# Changes to a nanobody designed against 4-oxalocrotonate tautomerase

The starting design was a 125-residue nanobody (VHH) that could not be placed with confidence on its target, 4-oxalocrotonate tautomerase from Cohaesibacter. All structures and binding effects described here were computed, and none was measured.

Target sequence: MPHMTLKIAQTCSDEKKKAFVDQMTRTMKELFDVPEEQLSIDFLEFTPSDWVDRVYYYDVQPRAGALLKEPGYEIVSA

Starting nanobody: DVQLVESGGGLVQPGGSLRLSCAASGRISDSKAAGWFRQAPGKAREFVVAIIKDYILRDAVSLEGRFTISRDNAKNTVYLQINSLRPEDTAVYYCASSTKDELFGLRSEDFYDYWGQGTLVTVSS

Predicted complex (target, then binder):
Amino acid sequence: MPHMTLKIAQTCSDEKKKAFVDQMTRTMKELFDVPEEQLSIDFLEFTPSDWVDRVYYYDVQPRAGALLKEPGYEIVSA
Amino acid sequence: DVQLVESGGGLVQPGGSLRLSCAASGRISDSKAAGWFRQAPGKAREFVVAIIKDYILRDAVSLEGRFTISRDNAKNTVYLQINSLRPEDTAVYYCASSTKDELFGLRSEDFYDYWGQGTLVTVSS
């Protein structure tokens, strides 16, 4: 029973969210044999400061070097 | 409308330092983000560093700390401090600003609404 959460530092249109969900649902079925009814997907939008404070410093920076895809950027306090 | 003017470029020795200034005219309160880009002779313009709110975004490859952005809202001015200058840093340096309050695209030229004309930094070899 997979659950997928995207945490993103922008506001996205309903059309882009729907396109993302459709594409991820297909990918999960094709790569992992996950039936559509077993998958849940969430899309959490953050302001820039909330994303840095609640996502970057918790999910990204502490796992630097261990992520499957590393960011090409670094965020520091001004 | 915002007009940006860079200054502080010039000829410097390797190992030296420079501080570039980017003075804004007009309503700086509408600007949410500022960034610095550079273009070496014969190369594409590249991202150097940006500031939005209380955060600085920088290239992970250039983590040497040689490039520091700061902002003085009272003077409507953004700065780029460049330390330990190398011949490879020779380029035209551009400041840019944006009214967008988002992290997505800060490294992209398309994110920025206003651009200065550039200031040349030459590091002797």

Numbering runs sequentially along each chain, not by an antibody scheme. All changes were in the binder, and each mutant was made from and compared with the best design so far, the incumbent.

## The binder's CDR2 and CDR3

Y55D/I56L, in CDR2, was predicted to be damaging. It exchanged an aromatic ring for an acid and reshaped the neighbouring aliphatic side chain. Neither design had a reliable pose, so no contact could account for the result.

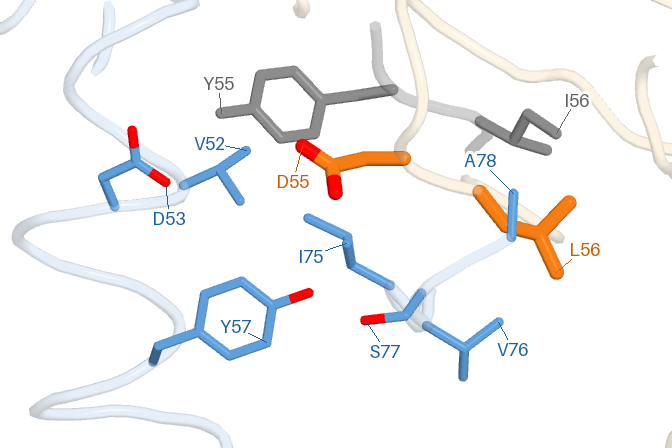
Y55D/I56L near target V52, D53, Y57 and I75 to A78, with old side chains gray, new ones orange and target residues blue. Dashes in these pictures mark polar contacts in a single prediction; the discussion ignores those that don't recur across predictions.

I56L/L57S, which put a small polar residue in this hydrophobic stretch, was expected to reduce affinity. The binder's placement remained uncertain.

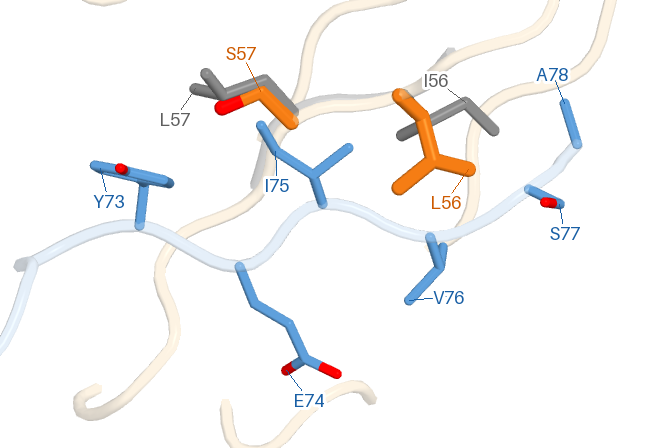
I56L/L57S beside target Y73 to A78.

For I56W/D101L, the prediction was again a damaging effect. Adding hydrophobic bulk to both CDR2 and CDR3 produced no dependable interface.

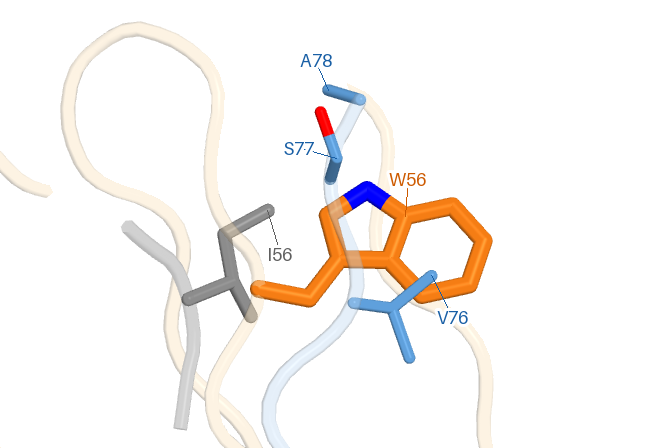
I56W beside target V76, S77 and A78.

D54W/Y55M/F104L was also expected to reduce affinity. With no settled pose, the loss could not be traced to any one change, and the starting design remained the incumbent.

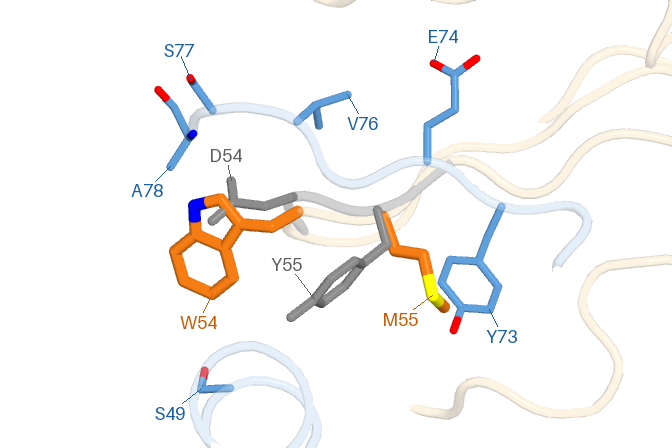
Y55M and D54W near target S49, Y73, E74 and V76 to A78, with the old binder laid onto the new pose.

Y55R/R107P was predicted to be advantageous and became the incumbent. A defined pose emerged, in which binder R55 lay against target V52, formed a salt bridge with target D53 and hydrogen-bonded to target Y57. Arginine suited this helical patch, offering an aliphatic stem to the valine and a positive tip to the acid. Binder P107, in CDR3, made no lasting contact but may have stiffened its loop. The two contributions were not separated.

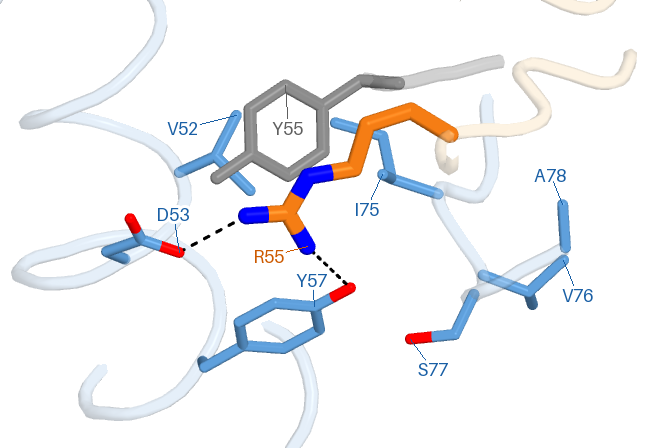
Y55R with target V52, D53, Y57 and I75 to A78.

## The target surface from P48 to Y57

K53D/D101Y was predicted to be tolerated, with no clear gain, and was not kept. Neither original residue had held a steady contact, whereas binder D53 grazed target S49 and binder Y101 packed against target P48. Binder I52 also reached P48, and binder L103 met target A9 and W51. However, binder F104 left target P48, W51 and I75, so gains and losses may have cancelled.

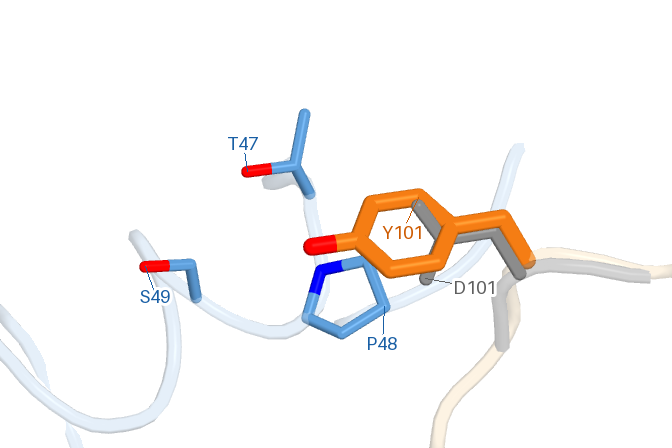
D101Y by target T47, P48 and S49, with the old binder laid onto the new pose.

R55V was expected to reduce affinity. The arginine's contacts with target V52, D53 and Y57 gave way to an uncertain pose. Valine was probably too short to span this patch, and it had no polar tip.

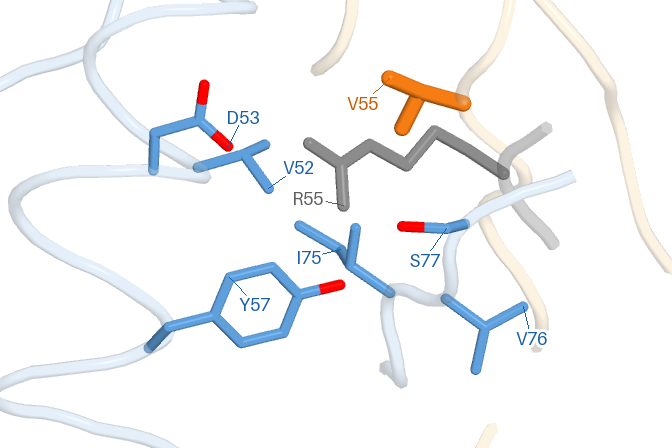
R55V near target V52, D53, Y57 and I75 to S77.

R55Y/D101Y/F104S was expected to enhance affinity, and all three changes were carried forward. The restored binder Y55 gave up the salt bridge and hydrogen bond but packed across target S49, V52 and I75, showing that a positive charge was not essential there. Binder Y101 gained target P48, a natural partner for an aromatic ring.

Binder F104 had rested on target A9, P48, W51 and I75. S104 instead hydrogen-bonded to the backbone of A9 and to Q10, against which it also packed. Nearby, binder L103 gained packing and a backbone hydrogen bond with A9, and binder E102 bonded to target T11. CDR3 thus appeared to fit the target's loop more closely, though no single change could be credited.

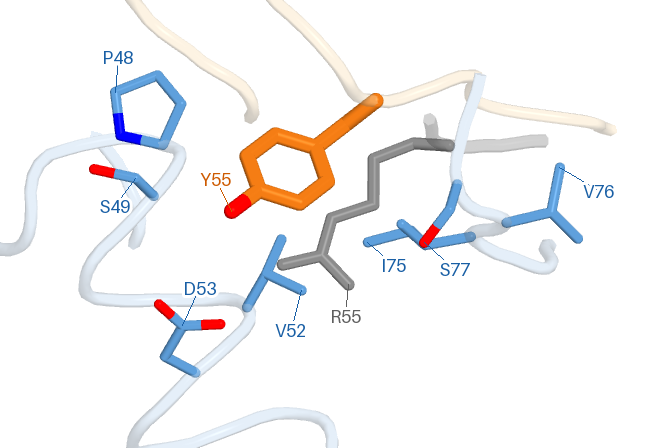
R55Y among target P48, S49, V52, D53 and I75 to S77.

K53D, now made alone, was predicted to be advantageous and was retained. Lysine and aspartate both merely brushed target S49, so the contacts did not explain the gain.

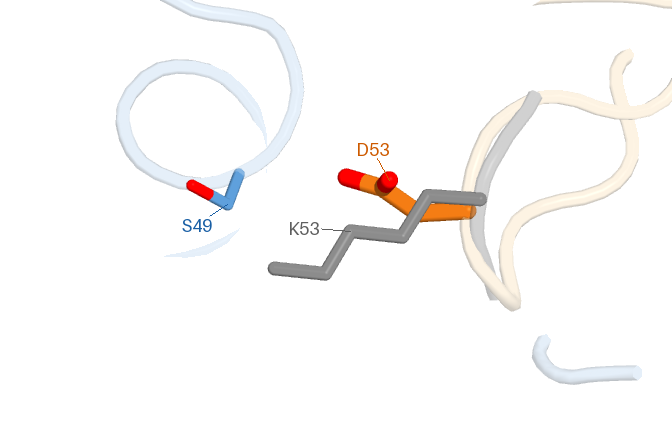
K53D next to target S49.

## The target's A9 loop and C-terminal strand

S104L was predicted to be damaging. Leucine still packed against target Q10, but the serine's hydrogen bonds to A9 and Q10 disappeared, as did the bond from binder E102 to target T11. The cost may have come from surrendering these bonds without gaining any new packing partner.

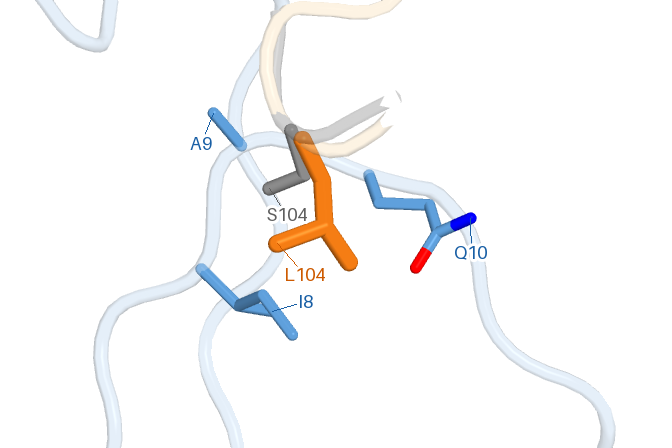
S104L beside target I8, A9 and Q10.

D54R/Y55A/L57K was expected to reduce affinity sharply. In the incumbent, binder D54 paired its backbone with target A78, binder Y55 covered target S49, V52 and I75, and binder L57 rested on target Y73. The mutant had no reliable pose. Removing the ring and placing long, positive side chains on either side plausibly dislodged CDR2, but the individual effects were unresolved.

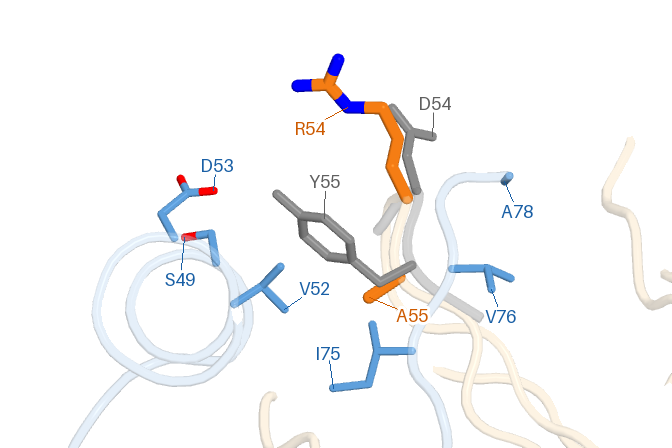
Y55A and D54R near target S49, V52, D53, I75, V76 and A78, with the mutant laid onto the earlier design's pose.

The computed effect of I52W was damaging. Isoleucine had packed against target P48, and tryptophan reached V52 and I75 as well. Binder D53 gained a hydrogen bond to target S49, binder Y55 met target Y57, and binder L57 met target I75. Yet binder S104 lost its bonds to the backbone of target A9, and framework residue L63 left target Y73. The bulky ring may have shifted the binder, improving local packing at the expense of the wider fit.

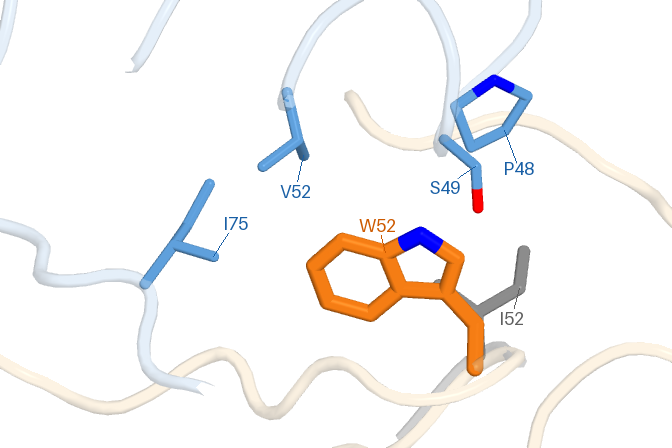
I52W among target P48, S49, V52 and I75.

R58K/S104P was expected to enhance affinity and replaced the incumbent. Binder K58 kept the arginine's backbone hydrogen bond and salt bridge with target E74, along with its packing on V76. Binder P104 exchanged the serine's hydrogen bonds for packing across target I8, A9 and Q10. Binder L63 moved from target Y73 to E74, and binder E102 lost its bond to target T11.

The serine's bonds were therefore dispensable. Proline's compact ring, with broader packing than leucine had achieved, offered a plausible explanation for the gain, although it was not tested apart from R58K.

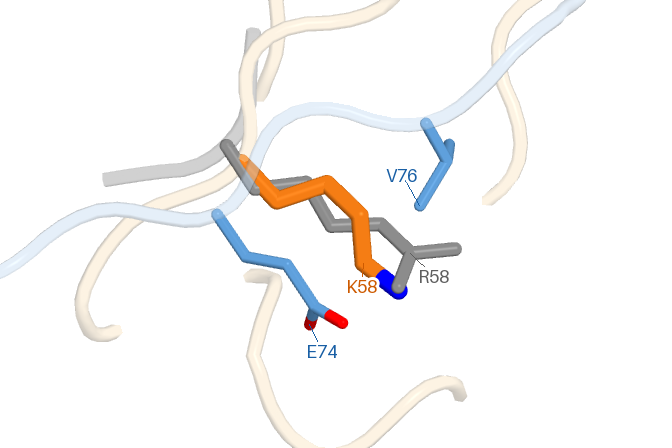
R58K beside target E74 and V76.

## The interface rim and supporting loops

D53K/Y101G was predicted to be severely damaging. Binder D53 had only skimmed target P48 and S49, while binder Y101 had packed against target T47 and P48. The mutant could no longer be placed with confidence. Lysine had been compatible with a defined pose earlier, which suggested that losing the ring to a flexible glycine mattered, but Y101G was not tested alone.

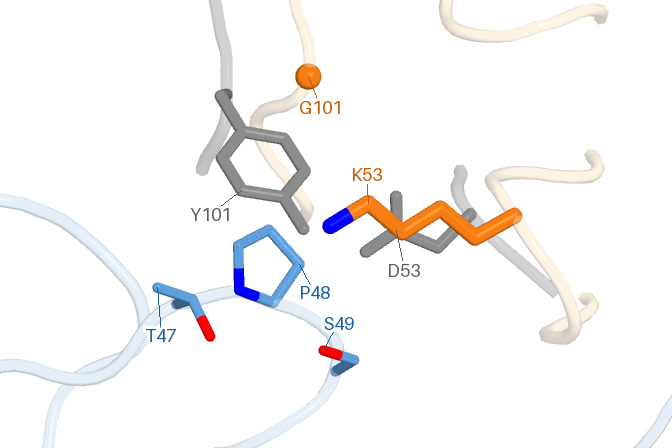
Y101G and D53K near target T47, P48 and S49.

S31I, in CDR1, was predicted to be tolerated, leaving affinity about the same, and was not adopted. Neither residue steadily touched the target. Binder K58 lost its salt bridge with target E74 and its packing on V76, at no evident cost.

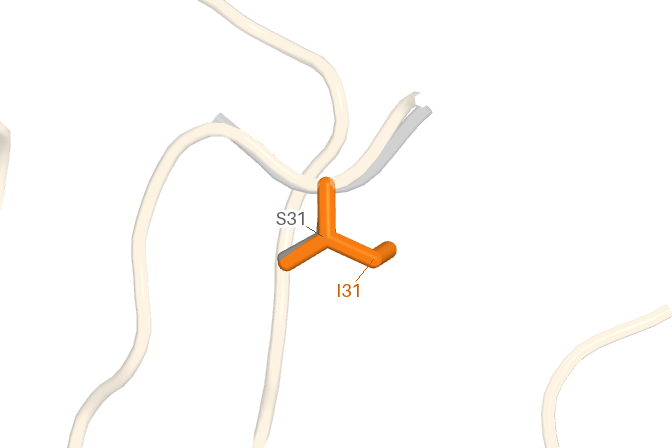
S31I, with no target residue close enough to be drawn.

P107G was expected to reduce affinity greatly, although neither residue held a contact with the target. Binder K58 lost the same interactions as in S31I, so these were unlikely to explain so large an effect. Proline may instead have held CDR3 in a shape that glycine could not maintain.

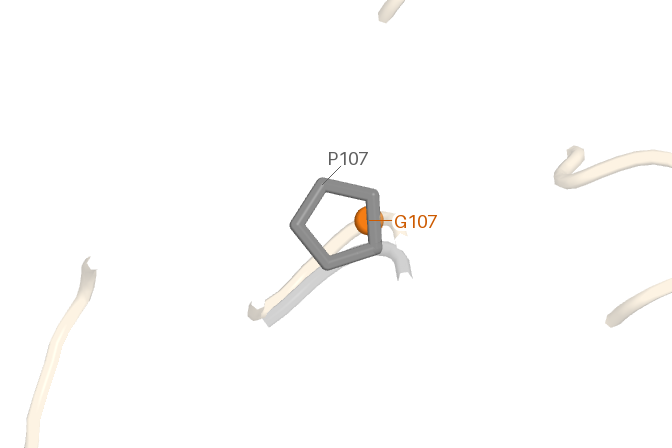
P107G, with no target residue near enough to be shown.

## The resulting interface

The best design was the R58K/S104P mutant, which differed from the start by K53D/R58K/D101Y/F104P/R107P. Its predicted binding was far better than that of the start, and its interface was modelled with moderate confidence.

Final nanobody: DVQLVESGGGLVQPGGSLRLSCAASGRISDSKAAGWFRQAPGKAREFVVAIIDDYILKDAVSLEGRFTISRDNAKNTVYLQINSLRPEDTAVYYCASSTKYELPGLPSEDFYDYWGQGTLVTVSS

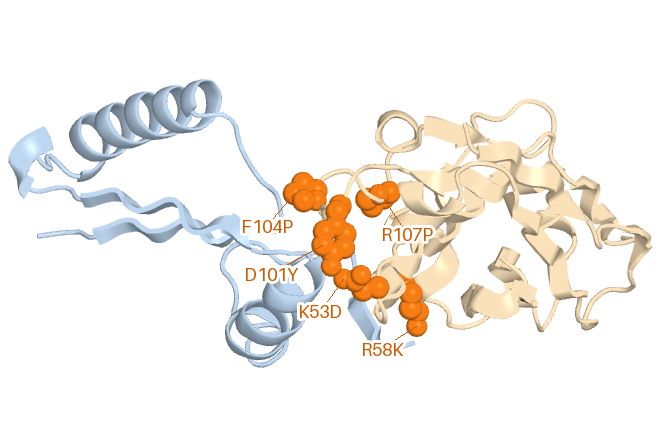
The final complex, with the target pale blue, the binder pale orange and side chains that differ from the start as orange spheres.

The predictions favored a CDR2 laid along the target's C-terminal strand, with binder D54, I56 and K58 making backbone hydrogen bonds to target A78, V76 and E74. Hydrophobic binder I56 and L57 added packing on target V76, A78 and Y73. Lysine or arginine at binder position 58 complemented target E74, though the salt bridge appeared dispensable. Position 55 called for a long side chain with a polar tip, and the final tyrosine covered target S49, V52 and I75 while hydrogen-bonding to target D53. Isoleucine was preferred to tryptophan at binder position 52, and aspartate to lysine at 53.

In CDR3, the models favored an aromatic Y101 on target T47 and P48, and a hydrophobic L103 against target A9, P48 and W51, with its backbone bonded to A9. They also favored a compact residue at 104 beside target A9 and Q10, and a proline at 107 despite its lack of contact. The choices to avoid, by these predictions, were short side chains at binder position 55, excess bulk at 52, leucine at 104, and glycine at 107 and probably at 101.